Reshaping a Minibinder for MepB

The target was MepB from Bacteroidota: MNQTLAKINSCFYDPNRLIISNYAAEPESQKYGACRFEINGKKIISRNAQMTPKKVGQFVTTWKRSPEGITQPLDESDDFDLLVINVVSGEHLGQFIFPKKILDQKGIITVSNKEGKRGFRVYPPWNHPSSTQAAKTQAWQLGYFIKHTDSAASVTAHYA

The starting binder was a helical protein of 72 residues: LREEYYKMFKKELEKIEKNKNGDALERAKELEKEIIEFMEEEGSTEQMRELLDEVIELAVDLEEDNADKADQ

The predicted pose of the binder on its target:
């Protein structure tokens, strides 16, 4: 398990009695801590977003390799419930927990013939984007964000 | 492996080409030259993934910048 996910486990999952099961690292995209696991029977695709020097927000890739070997965005038909994006910056630690419905609404996953994205930026609450579009993106994303200091009820509800 | 990375790169490059931003297109073409060199010279797939990450980020950031211009 990568270092960021180990910290997430100790700060979010263990204290709230949430148990990682069926863990599998994904061999590609290890820069973003790519793995899959389950919490409360929810199938999770997990990534760690990265700070980049040129722009506010943290960047993450979200493409996959199909069984046929084709690289492509995630798809609505893929077998997962939640896309979880972990964010770390100094003392800051948090998670974005995105169900498929919002990923569809925001065009992140492929639905029908509308191709999804191979990456995107996330804006945790300690980011202060100056652009209008980044601020709009942050605004909806924060509805899916938890901090390790949030209540047990709040954290558990995002995985229910 | 390498061919699928290049195909993915080309799809992201198409997004940049559809945008009338000469600086972004110039950067993307520099990245394409590097990816082609790695394919020819037995470069590591990890280095190719780094170039791929950069072109994806460039396309994502360009789309955001264009949305900002439309909102102003």

The site combined aromatic residues (F59, W63, F120) with positive ones (K55, R118, R121). Binder helix 1 lay against target W63, T71 and R118, while helix 3 ran from target Y32 past F59 to Q133. All structures and binding effects described here were computed, not measured. Each round altered the baseline, the best design up to that point.

Round 1 made Y5H, D53G and D61L. Binder Y5 had touched target E28 and W63, D53 target K31 and Y32, and D61 target K55 and R121. Predicted binding worsened greatly, and no reliable bound arrangement emerged. Removing two salt-bridging aspartates may have contributed, as may placing flexible glycine in a helix.

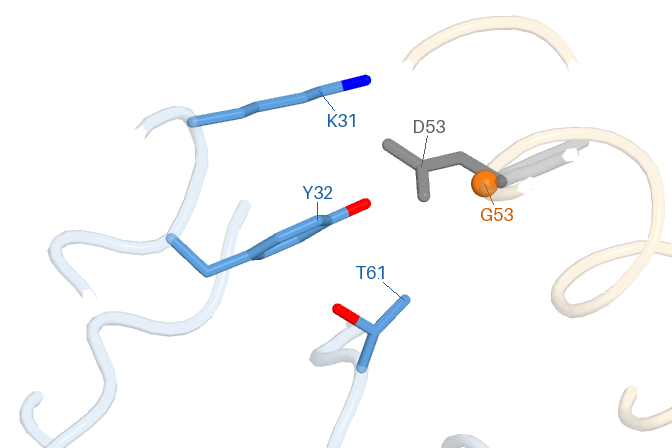
D53G overlaid on the earlier pose, with the old side chain gray, the new residue orange, and target K31, Y32 and T61 blue. Throughout, dashed lines are the polar contacts of just the one model drawn; a bond that most other predictions lack is treated as absent in the text.

Round 2 made E57L and D71Q. Binder E57 had contacted target T52, F59 and R121, while D71 paired with target K136. Owing to these substitutions, the modelled complex strengthened, and this became the baseline. L57 gave up the R121 salt bridge but still rested on T52 and F59, a surface that plausibly suited leucine. Q71 hydrogen-bonded to target Q133 and K136, so either substitution could have helped.

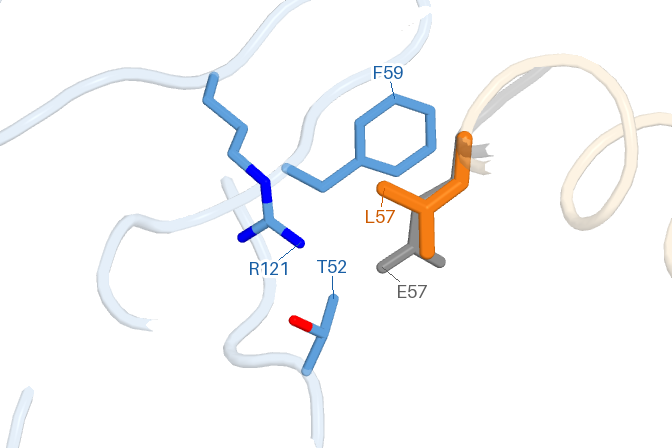
E57L beside target T52, F59 and R121.

Round 3 combined E4Y, D61Y and E63D. Binder E4 had hydrogen-bonded to target T71, D61 had paired with target K55 and R121, and E63 with target K117. With these applied, predicted binding went down sharply, leaving the binder's placement uncertain. Losing the charge between K55 and R121 was one possible cause.

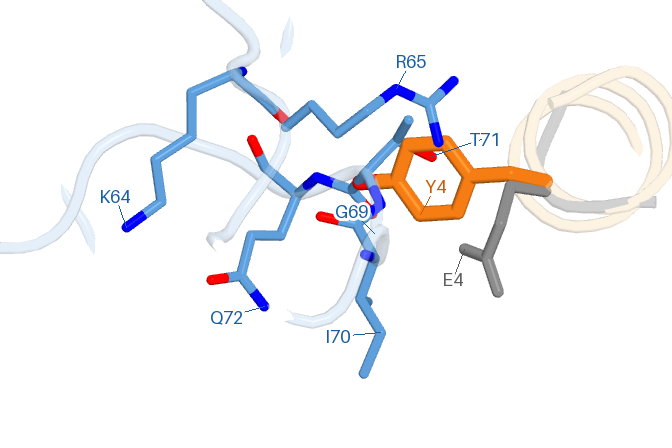
E4Y overlaid on the earlier pose, near target G69, I70 and T71.

Round 4 tried M8Q, D53W and V60M. Binder M8 had lain against target W63, T71 and R118, D53 against target K31 and Y32, and V60 against target F120. The changes seemed to hurt badly in the prediction, which gave no dependable pose. The larger side chains on helix 3 may not have fitted.

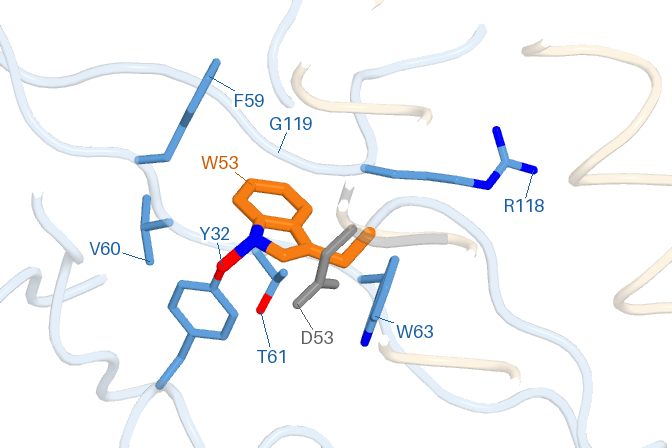
D53W among target Y32, F59, T61 and W63.

Round 5 made E12D and D68S. Binder E12 had paired with target R118, while D68 hydrogen-bonded to target S131 and the backbone of T132 and Q133. The pair was a predicted loss for binding. D12 kept its salt bridge, but S68 only grazed its neighbours. Aspartate suits the exposed backbone amides where a helix begins, as at target T132, and serine probably could not replace it.

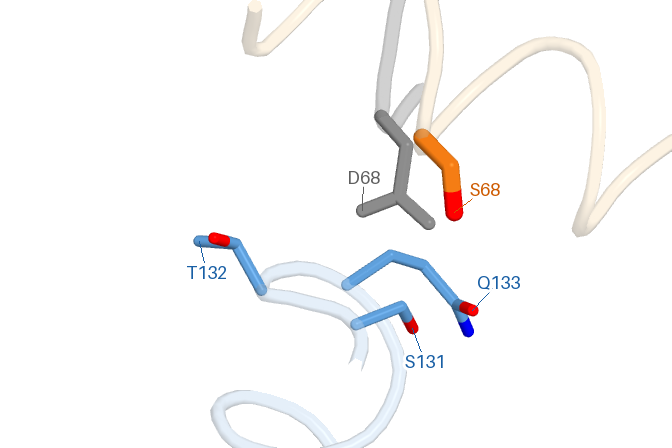
D68S beside target S131, T132 and Q133.

Round 6 introduced E4L and E12H, where the binder's glutamates had touched target I70 and T71, and R118, respectively. Once they were introduced, the design became a much weaker binder in the model. L4 touched I70 without bonding to T71, H12 found no lasting partner, and binder Y5 and M8 left target W63. Helix 1 had apparently lost its anchors.

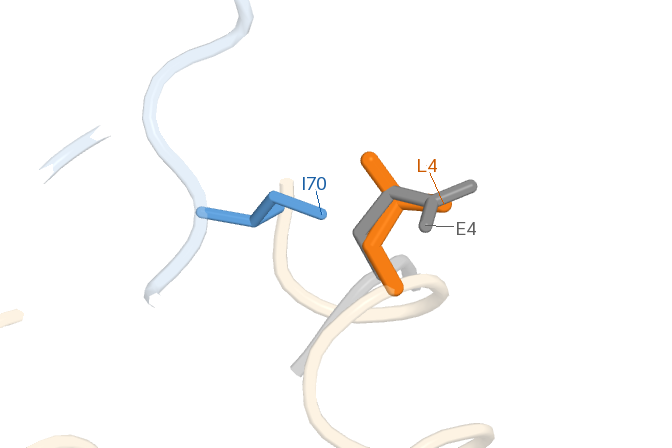
E4L near target I70, with the old binder overlaid on the new pose.

Round 7 paired E4V with K15Y. Binder E4 had bonded to target T71, and K15 had sat near the like charge of target R118. The computed consequence was far worse binding. V4 hardly reached the target, Y15 made no stable contact, and binder M8 left target W63. Any relief from repulsion was seemingly outweighed by looser packing.

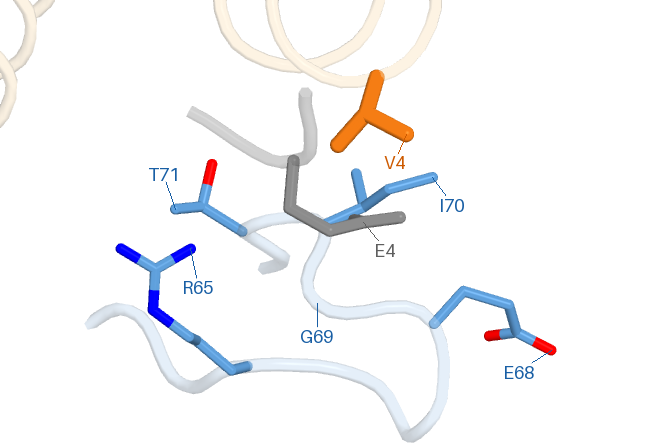
E4V near target G69, I70 and T71.

Round 8 made M8E and D68Q. Binder M8 had touched target W63, T71 and R118, and D68 had held target S131 through Q133. Owing to the pair, the predicted complex weakened. E8 bonded to T71 and R118 but left W63, while Q68 kept the backbone bonds and lost the one to S131. The new polar contacts apparently did not repay these losses.

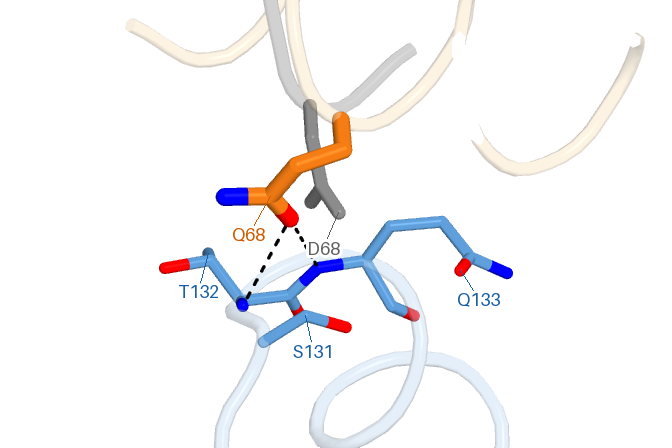
D68Q beside target S131, T132 and Q133.

Round 9 tried D61E and E64V. Binder D61 had paired with target K55 and R121, while E64 contacted target K55, Y123, Q133 and A134. With both applied, expected binding fell steeply, and the binder could not be placed reliably. Glutamate may have misplaced the charge at 61, and a valine side chain could not hydrogen-bond to Y123.

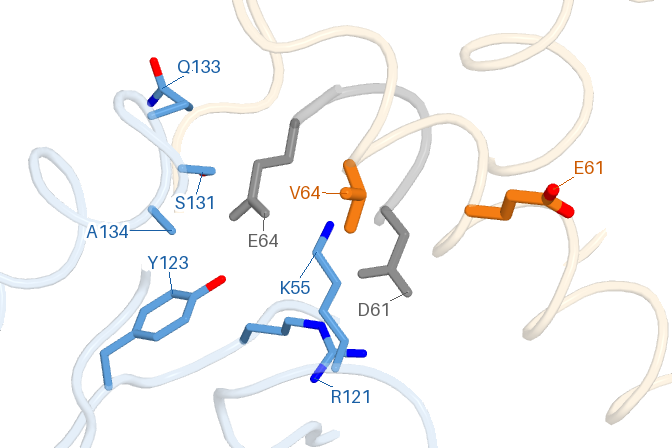
E64V and D61E overlaid on the earlier pose, near target K55, R121 and Y123.

Round 10 combined E4L with I56L. Binder E4 had touched target I70 and T71, and I56 target F59 and R118. The changes seemed to hurt predicted binding severely. L4 touched only target G69, and L56 lost F59. Isoleucine's branching may have mattered, although its effect could not be separated from that of E4L.

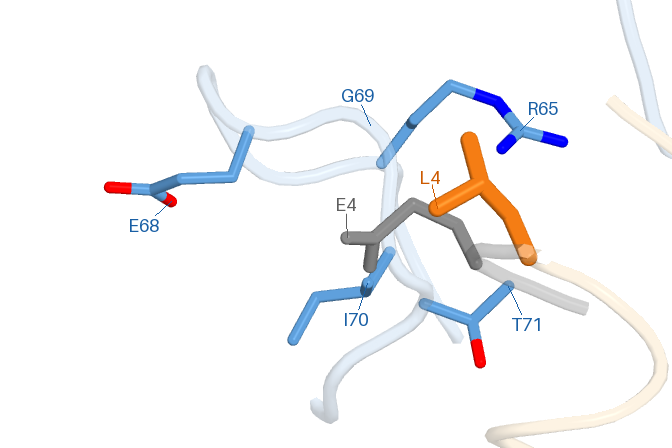
E4L near target G69, I70 and T71.

Round 11 made M8I and Q71Y. Binder M8 had rested on target W63, T71 and R118, and Q71 had bonded to target Q133 and K136. Together they were a computed loss for binding. I8 missed W63, and Y71 lay against target T132 and K136 without hydrogen bonds. As in round 8, methionine's long nonpolar reach may have been missed.

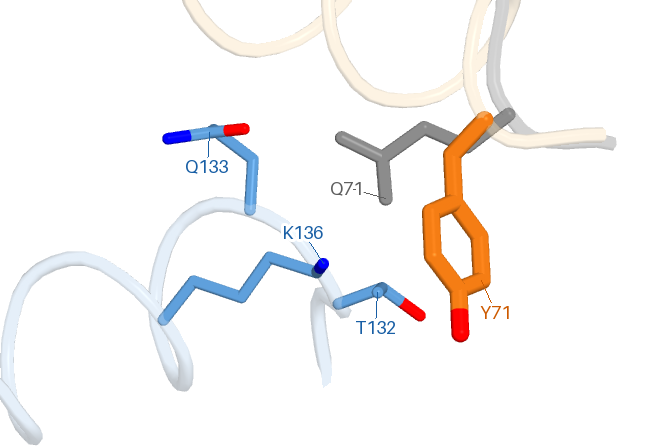
Q71Y beside target T132, Q133 and K136.

Round 12 introduced E46P and L52F in helix 3. Binder E46 had lacked a regular partner, whereas L52 touched target W63. With these in place, the design became a tighter predicted binder and the new baseline. P46 made no lasting contact, but F52 spanned target W63 and T71, suggesting that an aromatic ring covered this patch better. Helix 2 also engaged, with binder E32 and I36 meeting target R118 and binder E40 meeting target I70. Binder E4 lost its bonds to T71, so these were evidently dispensable in this arrangement.

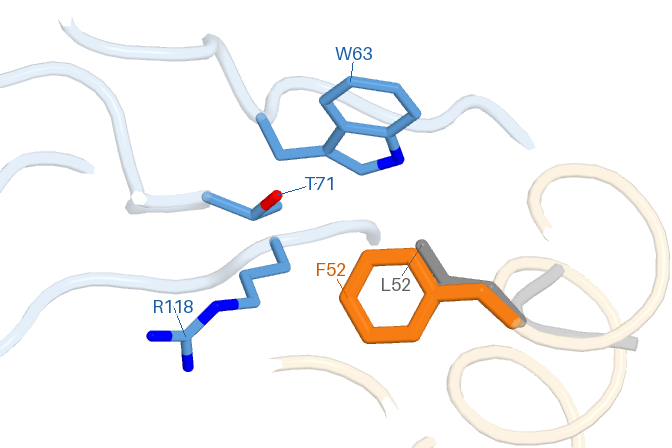
L52F beside target W63, T71 and R118.

Round 13 combined E40Y, R49I and E64Q. Binder E40 had touched target I70, R49 target E28 and W63, and E64 target K55, Y123, Q133 and A134. Predicted binding improved, and all three entered the baseline. Y40 lay across target E68 and I70, I49 retained W63, and Q64 kept only the Y123 hydrogen bond. Binder S44 gained a bond to target R65. Better nonpolar packing may have outweighed the lost salt bridges, though no substitution was tested alone.

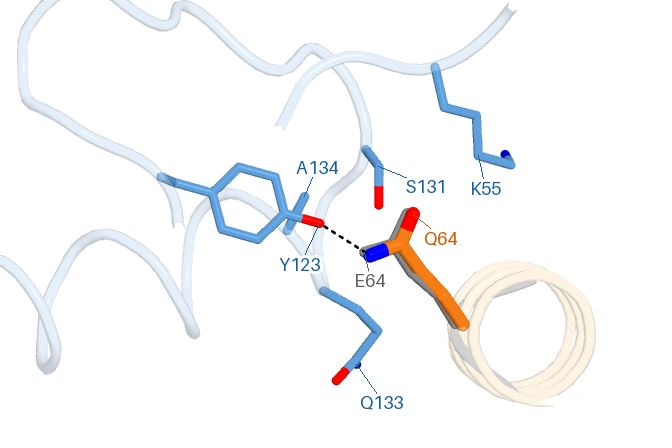
E64Q near target K55, Y123 and Q133.

Round 14 made I35M and I36V in helix 2. Binder I35 had made no persistent contact, while I36 leaned on target R118. After these substitutions, the modelled complex stayed about as strong, and the baseline was kept. M35 found no partner and V36 only brushed the target, suggesting that the I36 contact contributed little.

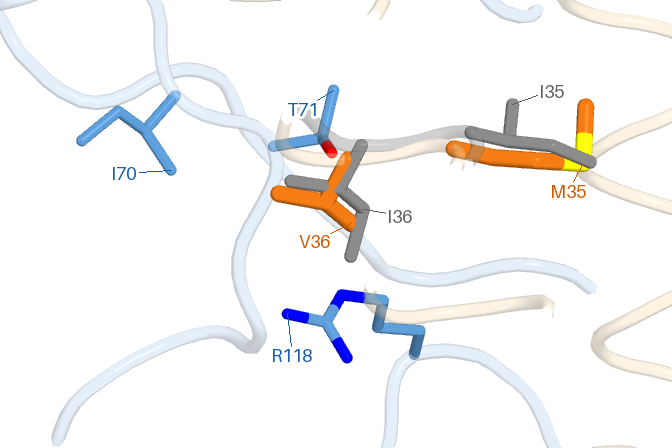
I36V and I35M with target I70, T71 and R118.

Round 15 tried E14K in helix 1 and D23E in a loop, binder positions without steady target partners. With both applied, computed binding dropped greatly. Neither new residue engaged the target, yet helix 2 lost contacts with target R118 and I70 while helix 1 regained others. Local contacts did not explain this result.

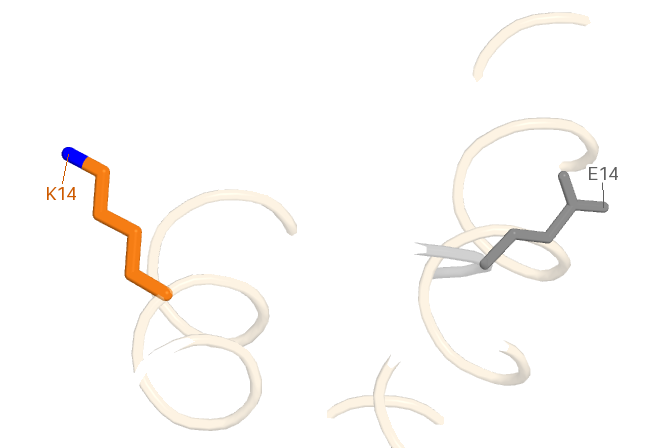
E14K with the old binder overlaid on the new pose and no target residue near enough to draw.

Round 16 paired I36V with S44G. Binder I36 had touched target R118, and S44 had hydrogen-bonded to target R65. The changes seemed to do little to predicted binding and were not kept. Both smaller residues merely skimmed the target, so both original contacts were probably peripheral.

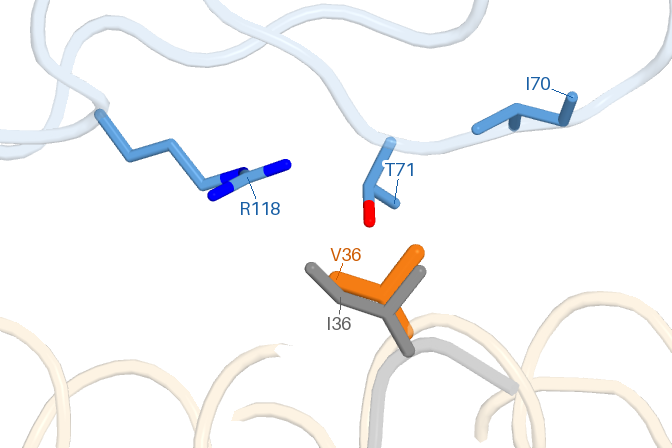
I36V near target I70, T71 and R118.

Round 17 combined K18E with I36V. Binder K18 had lacked a stable contact, and I36 had rested on target R118. The pair was roughly binding-neutral in the model, and the baseline stood. E18 found no partner and V36 again made only glancing contact, consistent with tolerance at both positions.

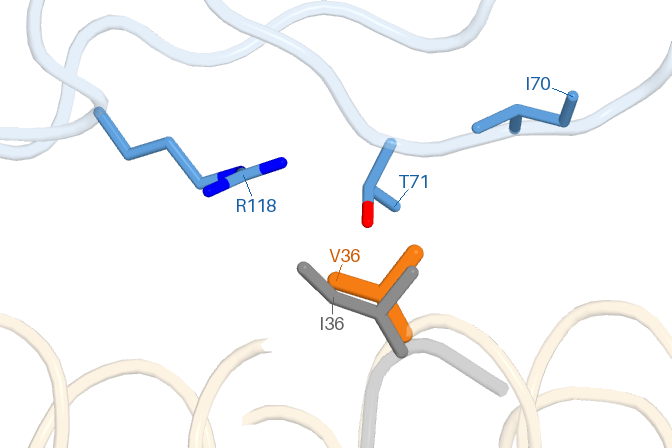
I36V beside target I70, T71 and R118.

The best design came from round 13 and carried E40Y, E46P, R49I, L52F, E57L, E64Q and D71Q. It had a confidently modelled interface and was predicted to bind far better than the start: LREEYYKMFKKELEKIEKNKNGDALERAKELEKEIIEFMYEEGSTPQMIELFDEVILLAVDLEQDNADKAQQ

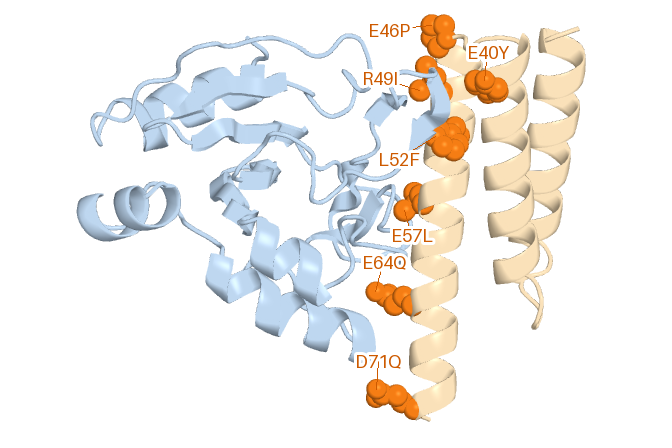
The final complex, with the target pale blue, the binder pale orange, and side chains that differ from the start as orange spheres.

Overall, the predictions favored an interface carried by helix 3 and supported by helix 2, with helix 1 no longer in steady contact. Its centre was nonpolar: binder I49 and aromatic F52 on target W63, binder I56 and L57 on target F59, and binder V60 on target F120. Alongside, binder Y40 laid a ring against target I70, and binder E32 offered a negative charge to target R118.

Around that centre, the favored design kept specific polar partners. Binder D53 hydrogen-bonded to target W63, binder D61 and D65 paired with target R121 and K55, binder Q64 bonded to target Y123, and binder D68 capped the target helix at T132 and Q133. The predictions disfavored variants that replaced binder D53, D61 or D68, put valine at 64 or leucine at 56, or disturbed E4 and M8 while helix 1 still held the target. Because substitutions always came in groups, these cautions applied most firmly to the combinations tried.